Side-chain swaps in a nanobody against a Caenorhabditis SXP/RAL-2 protein

The target was the SXP/RAL-2 family protein Ani s 5-like cation-binding domain-containing protein from Caenorhabditis.

Target sequence, possibly a single domain: MFKQLVLLSFCAFLAHATMNLPTQEEYDAELKAAGMTQGGIDGLRALSQKFVSQYPIVQANKEASDKFLADYNVEVQNYVKSMSPEDQKVYADSLKKYGLA

Starting nanobody, numbered sequentially: QVQLVESGGGMVQPGGSLRLSCAASGFKLVLGFSSWVRRAPGKGPEWVSTIYGRKGTTSYADSVKGRFTISRDNAKNTLYLQMNSLKPEDTALYYCATLSLTVEGFQRHWGQGTQVTVSS

This is the structural model for those sequences.
Amino acid sequence: MFKQLVLLSFCAFLAHATMNLPTQEEYDAELKAAGMTQGGIDGLRALSQKFVSQYPIVQANKEASDKFLADYNVEVQNYVKSMSPEDQKVYADSLKKYGLA
Amino acid sequence: QVQLVESGGGMVQPGGSLRLSCAASGFKLVLGFSSWVRRAPGKGPEWVSTIYGRKGTTSYADSVKGRFTISRDNAKNTLYLQMNSLKPEDTALYYCATLSLTVEGFQRHWGQGTQVTVSS
Repeated sequence: MFKQLVLLSFCAFLAHATMNLPTQEEYDAELKAAGMTQGGIDGLRALSQKFVSQYPIVQANKEASDKFLADYNVEVQNYVKSMSPEDQKVYADSLKKYGLA
Repeated sequence: QVQLVESGGGMVQPGGSLRLSCAASGFKLVLGFSSWVRRAPGKGPEWVSTIYGRKGTTSYADSVKGRFTISRDNAKNTLYLQMNSLKPEDTALYYCATLSLTVEGFQRHWGQGTQVTVSS
């Protein structure tokens, strides 16, 4: 479940075989159009930016990258739980849209 | 089955250039997070450069900025690293590495590596 949350944070570069992943800008716009608050969008974007800046640094060390991915998934899960029920629903619907839930 | 095959390594004098290739099969590089990583003799692995996303966003380690260029040919499904102004400290085994995410989770793939030796 929380791995799927990480996938949507990566929408700018990761793909499921049955869909085109949006860029970060396209994803932010989709979330806004679906009614997510700007605060919700900003937090998700920050998580995505954290991943793209930090994972490359650790990816070559198996222990460090495994820990990073596990910690990151927990961080995303906690962030989503902190969102309003309405923002959580918009996020969950986006997962379904991209075949991740 | 995902496979990554690096090529283009060799011996070159300081100041020289090499172009590395990583041919991918079983996975579309445009859909992934793709990197070059190097391991110098007696050292742990060091991230060099990454390209990701549909737009092909790039990033570089400080030690290679301005000298190395990562690129991707989507039609050939091949990742490249153009290495210019090579220094002895660039001597390493260079790997391409990909990260993808499926409904089963993160999947990481590594090539076998190609040796780059910079010496006079």

Every structure here was predicted, and every binding outcome was computed from the modelled interface rather than measured.

The first variant carried R108Y in the nanobody's CDR3, where the arginine had hydrogen bonded to target S65 and formed a salt bridge with target D66. Computed binding went down, so the starting nanobody remained the parent sequence. The variant could not be placed reliably on the target, but tyrosine has no positive charge to pair with an aspartate, which is a plausible reason.

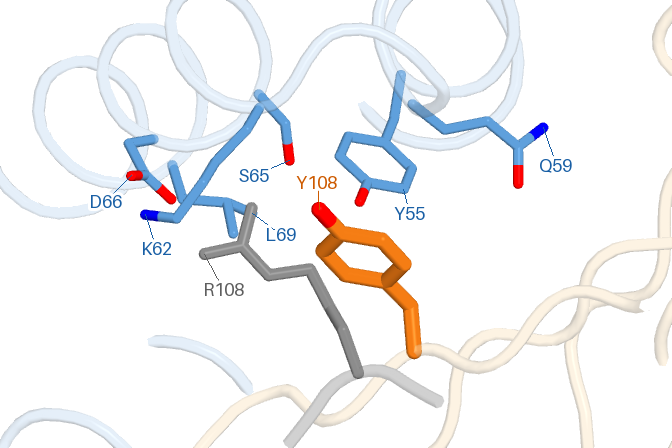
R108Y beside target Y55, Q59, K62, S65, D66 and L69, with the old side chain gray, the new one orange and target residues blue. The close-ups each come from a single predicted structure, whose polar contacts are dashed; the text goes by what most predictions agree on, which may be fewer bonds.

Next came S35D, Y52F and G105T together. In the nanobody, S35 of CDR1 had hydrogen bonded to target Q59, Y52 of CDR2 had rested against target V52, and G105 of CDR3 had no regular partner. This combination lowered computed binding and gave no trustworthy binding geometry. Burying a charge in place of the serine may have been costly, though the three effects cannot be separated.

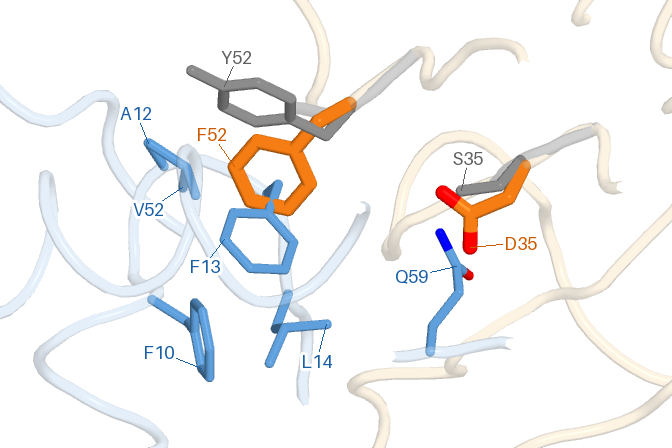
Y52F and S35D overlaid on the parent's pose, near target F10, F13, V52 and Q59.

Another variant combined S35L with the CDR3 swaps L99F and E104D. Besides the serine's bond to target Q59, this involved the leucine's packing against target F51 and Y55 and the glutamate's glancing contact with target K3. Computed binding fell, and the modelled placement was uncertain. Leucine cannot replace a hydroxyl's hydrogen bond, and phenylalanine might crowd the target's rings, but neither swap was tested alone.

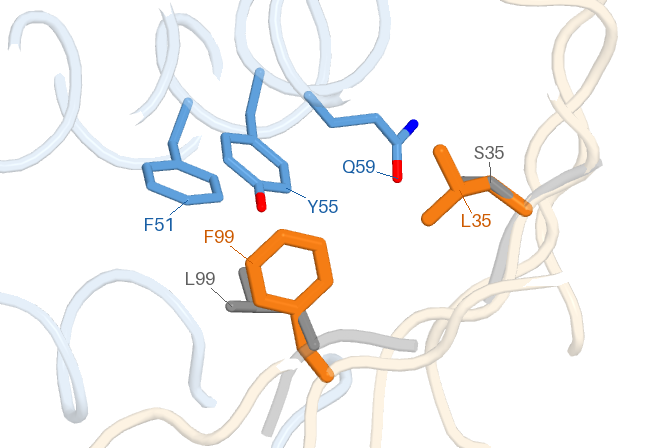
L99F and S35L overlaid on the parent's pose, with target F51, Y55 and Q59.

S100Y changed a CDR3 serine that had no consistent contact with the target. Computed binding went up sharply, and this variant became the parent sequence. The tyrosine packed against target A12, while nanobody L31, L99 and F106 picked up target L14, L69 and N73, respectively. Framework V37 lost its contact with target Q59. The larger side chain probably reached a target loop that serine could not, helping the surrounding interface settle.

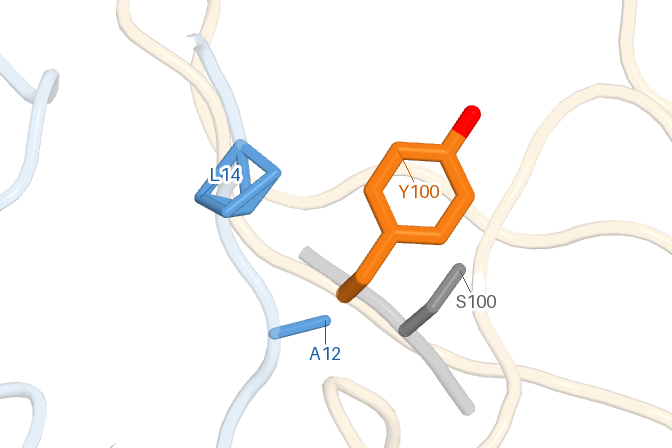
S100Y with target A12 and L14.

On that parent sequence, L99S replaced the leucine lying against target F51, Y55 and L69. The result was a large drop in computed binding. The serine hydrogen bonded to target Y55 and Q59, but the nanobody shifted, and its L31, P45 and V103 lost target L21, A60 and L100, respectively. New polar bonds apparently could not make up for removing a hydrophobic side chain from this largely nonpolar helical surface.

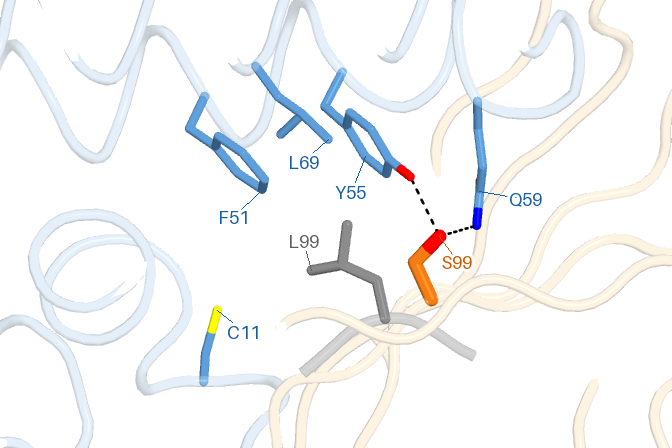
L99S among target C11, F51, Y55, Q59 and L69.

V30D, R54V and L101F made one swap in each CDR. Nanobody V30 had no steady partner, R54 had bonded to the target's L21 backbone and paired with its E26, and L101 had shared a backbone hydrogen bond with target A12. Computed binding went far down. In a shifted pose, the valine touched target L14, the phenylalanine met target L5, V6, F13 and A15, and the aspartate stayed unengaged. Contacts elsewhere with target L21, T23 and L69 disappeared, so the new packing may have come at the expense of the old fit.

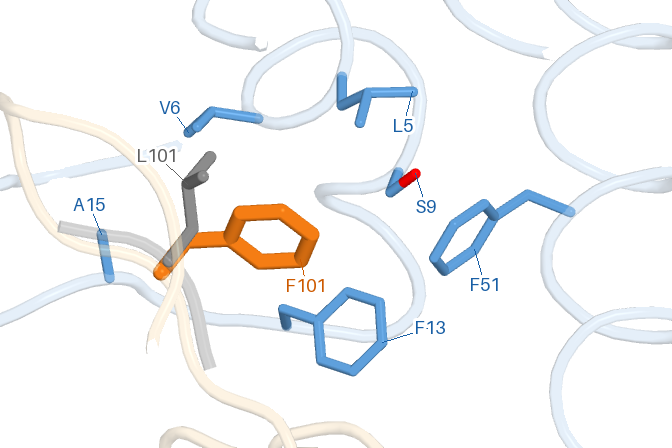
L101F with the old binder overlaid on the new pose, near target L5, V6, F13 and A15.

R108H exchanged the arginine that bonded to target S65 and D66 and, in this parent sequence, also leaned on target L69. Computed binding dropped steeply. Histidine kept the packing and hydrogen bonded to target Y55, but the original polar links were gone and the pose moved. Being shorter and mostly neutral, it likely shared tyrosine's inability to supply the salt bridge.

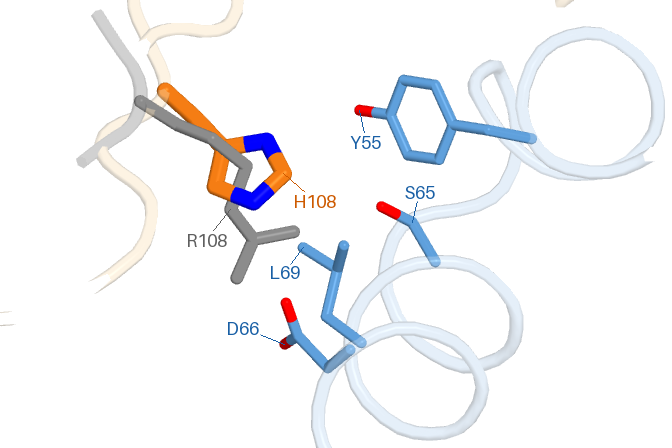
R108H with target Y55, S65, D66 and L69.

S35W put tryptophan in place of the small CDR1 serine bonded to target Q59. Computed binding fell a long way, and no dependable complex emerged. The bulky ring probably did not fit. Together with the aspartate and leucine variants, this suggested a preference for a small, neutral hydrogen-bonding residue.

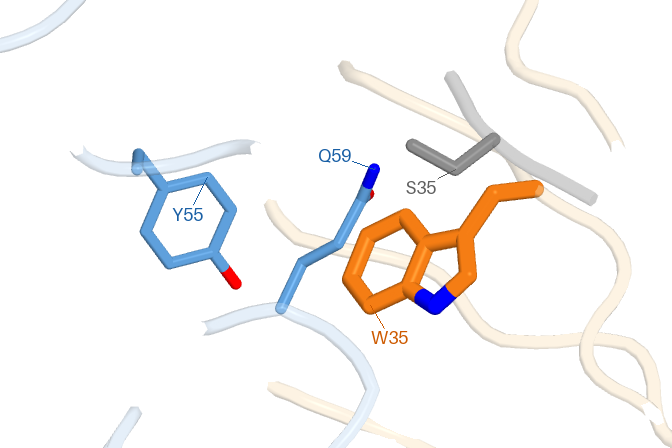
S35W beside target Y55 and Q59.

R54T, E104S and R108Q were tried as a group. Nanobody R54 had engaged target L21 and E26, E104 had grazed target F2, and R108 had held target S65, D66 and L69. Computed binding went down heavily, with no pose reliable enough to read contacts from. Losing the charge at nanobody position 108 would fit the earlier single swaps, although the other changes may have contributed.

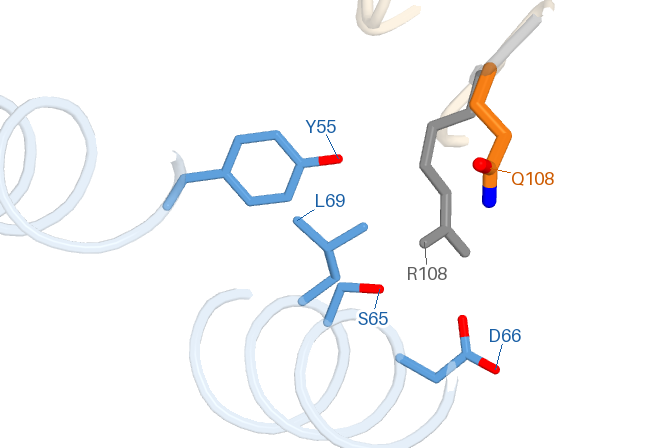
R108Q overlaid on the parent's pose, with target Y55, S65, D66 and L69.

R54M alone replaced the CDR2 arginine that bonded to the target's L21 backbone and formed a salt bridge with its E26. Computed binding was essentially unchanged, and the parent sequence was kept. Methionine packed against target L21, while nanobody L31 lost target L14. Either this salt bridge was worth little, as is common for exposed ones, or the nonpolar contact compensated. Similar-looking salt bridges need not matter equally.

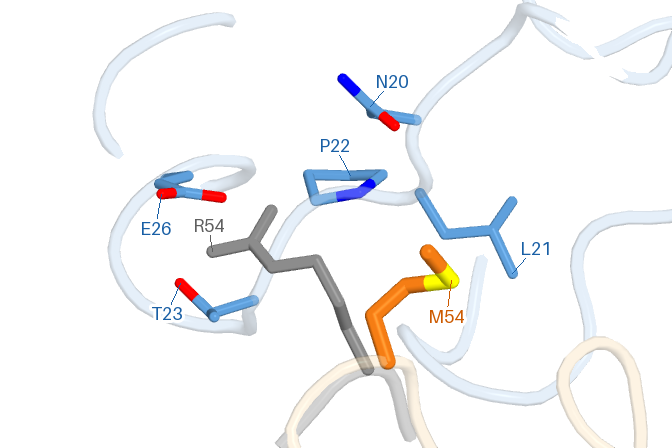
R54M near target N20, L21, P22, T23 and E26.

The next variant contained F27Y, Y100R and G105Q. Of the nanobody residues replaced, only Y100 had a steady partner, target A12. Computed binding declined sharply. None of the new side chains held a consistent contact, and the pose shifted, taking nanobody L31 off target L14 and L21 and nanobody L99 off target L69. That undid much of what had arrived with S100Y, making the loss of that tyrosine the likeliest cause, though it was not isolated.

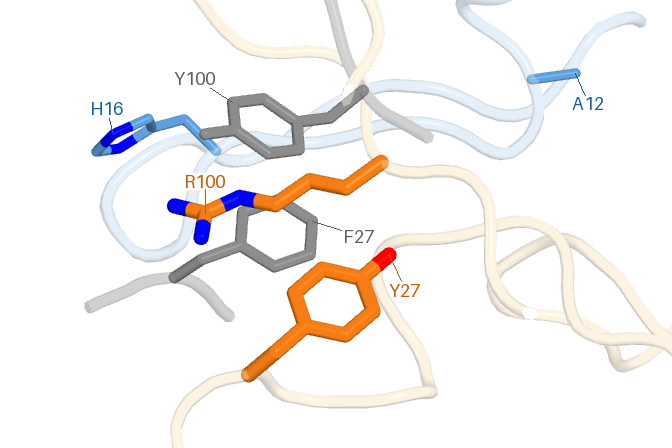
Y100R and F27Y with target A12 and H16.

L31M, T50W and L101Y were then combined. Nanobody L31 had packed against target L14 and L21, T50 had brushed target P56 and Q59, and L101 had its backbone bond to target A12. Computed binding went up, and all three swaps entered the parent sequence.

The methionine retained target L21 and made a backbone bond with target A12. The tryptophan covered target V52, Y55 and P56, taking over the latter two from nanobody F33. The tyrosine packed against target Q4 and hydrogen bonded to its backbone, while its own backbone paired with that of target F13. Nanobody F27 and Y100 also gained contact with target F13. A better grip on the target's N-terminal stretch may explain the rise, but this variant could not credit any one swap.

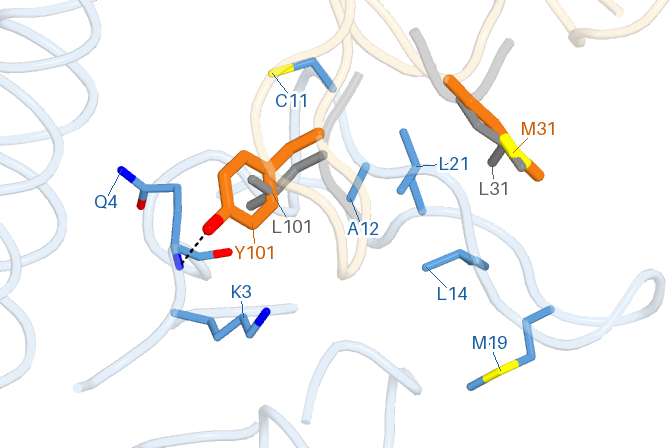
L101Y and L31M with target K3, Q4, A12, L14 and L21.

Y101F removed only the hydroxyl from the CDR3 tyrosine that engaged target Q4 and F13. That brought computed binding down. Phenylalanine lay against target A12 and F51 instead, without the former hydrogen bonds, and nanobody F33 and F106 lost target F10 and N73, respectively. The hydroxyl probably helped hold the target's N-terminal loop in a favorable position.

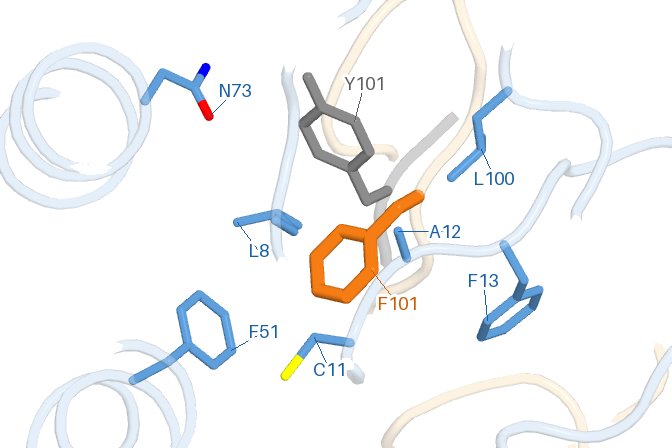
Y101F among target L8, C11, A12, F13 and F51.

W50A trimmed away the CDR2 ring that covered target V52, Y55 and P56. Computed binding held about level, and the parent sequence kept its tryptophan. Alanine had no lasting contact, but nanobody F33 returned to target Y55 and P56, leaving target C11 and F51, and nanobody L99 regained target L69. A neighboring aromatic apparently could fill in, so the tryptophan mattered less than its contacts implied.

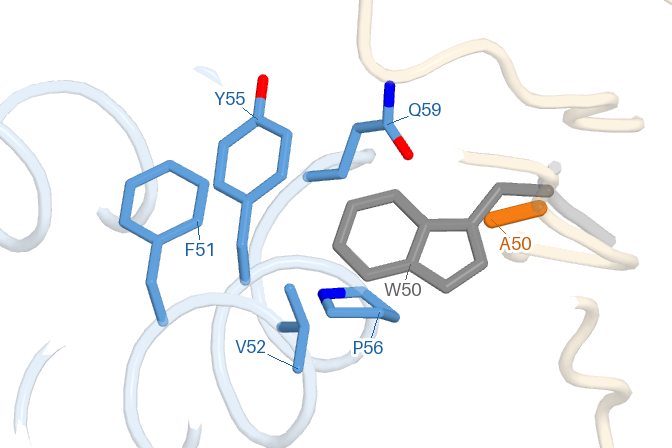
W50A with target F51, V52, Y55, P56 and Q59.

M31A, R54N and F106V followed. Nanobody M31 had contacted target A12 and L21, R54 had bonded to target L21 and E26, and F106 in CDR3 had sat among target L7, F51, L69 and N73. Computed binding went down. Alanine made a backbone bond with target F13, and asparagine still hydrogen bonded to target L21 and E26, but valine reached only target L69. Since nanobody position 54 had tolerated methionine, shrinking the hydrophobic side chains at 106 and 31 seemed the likelier explanation.

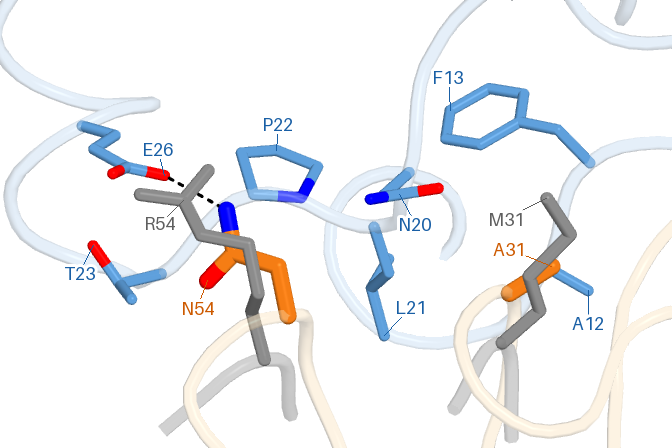
R54N and M31A with target A12, F13, N20, L21 and E26.

Another combination was M31L, Y100R and Y101L. The methionine had contacted target A12 and L21, nanobody Y100 had rested on target F13, and nanobody Y101 had bonded to target Q4 and F13. A fall in computed binding followed. With the pose displaced, nanobody L31 touched target A17, the backbone of nanobody L101 bonded to target H16, and the arginine found no stable partner. Removing both tyrosines plausibly loosened the hold on the target's N-terminal stretch.

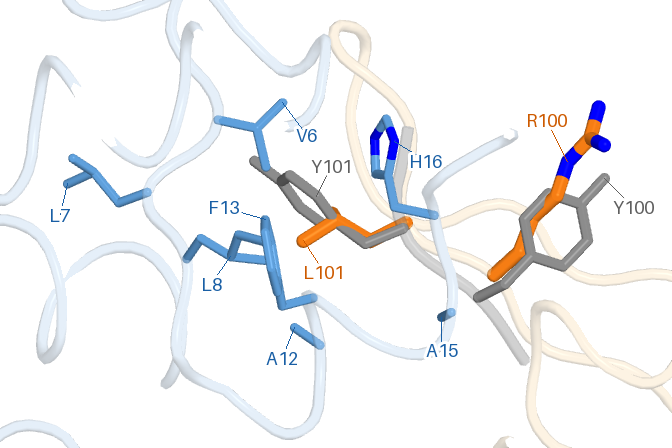
Y101L and Y100R near target V6, L7, A12, F13 and H16.

F33W, W50V and G53Q altered CDR1 and CDR2 together. Nanobody F33 had nestled against target F10, C11, F51 and V52, W50 had covered target V52, Y55 and P56, and G53 had skimmed target S9 and F10. Computed binding went down by a wide margin, and the complex was too uncertain for contacts to explain why. Since alanine had been tolerated at nanobody position 50, crowding at 33 or loss of glycine's flexibility at 53 was a reasonable guess.

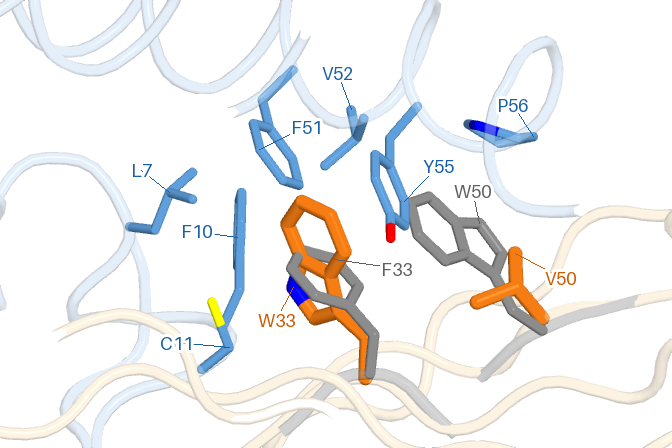
F33W and W50V overlaid on the parent's pose, with target F10, C11, F51, V52, Y55 and P56.

The best design overall carried L31M, T50W, S100Y and L101Y. Its computed binding was far above that of the start, and its interface was predicted with moderate confidence.

Final nanobody: QVQLVESGGGMVQPGGSLRLSCAASGFKLVMGFSSWVRRAPGKGPEWVSWIYGRKGTTSYADSVKGRFTISRDNAKNTLYLQMNSLKPEDTALYYCATLYYTVEGFQRHWGQGTQVTVSS

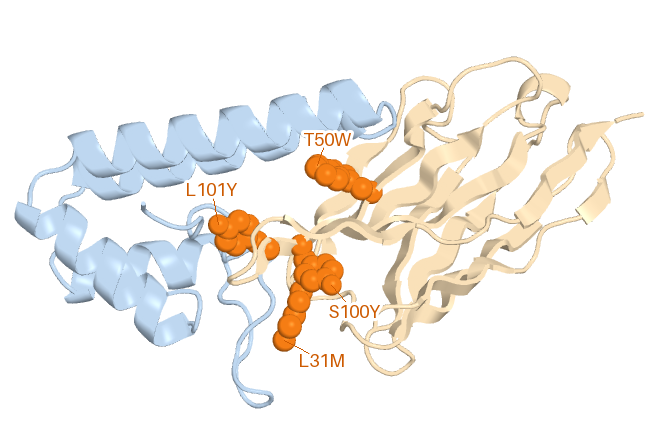
The whole final complex, with the target pale blue, the nanobody pale orange and side chains differing from the start as orange spheres.

For this target, the predictions favored a nanobody that engaged both the N-terminal loop and the helical surface. On the loop, that meant tyrosines at nanobody positions 100 and 101, the first packing near target A12 and F13 and the second offering its hydroxyl to the backbone of target Q4. On the helices, it meant hydrophobic side chains around target F51, Y55 and L69. Leucine at nanobody position 99 had the clearest support, while the phenylalanines at 33 and 106 and methionine at 31 were changed only in combinations. The favored polar anchors were a small serine at nanobody position 35 for target Q59 and a long, positive arginine at 108 for target S65 and D66.

Nanobody positions 50 and 54 were more forgiving, accepting alanine and methionine, respectively. The predictions argued against bulk at 35, a small polar residue at 99, giving up either tyrosine at 100 and 101, and removing the charge at 108, even when the replacement made new contacts of its own.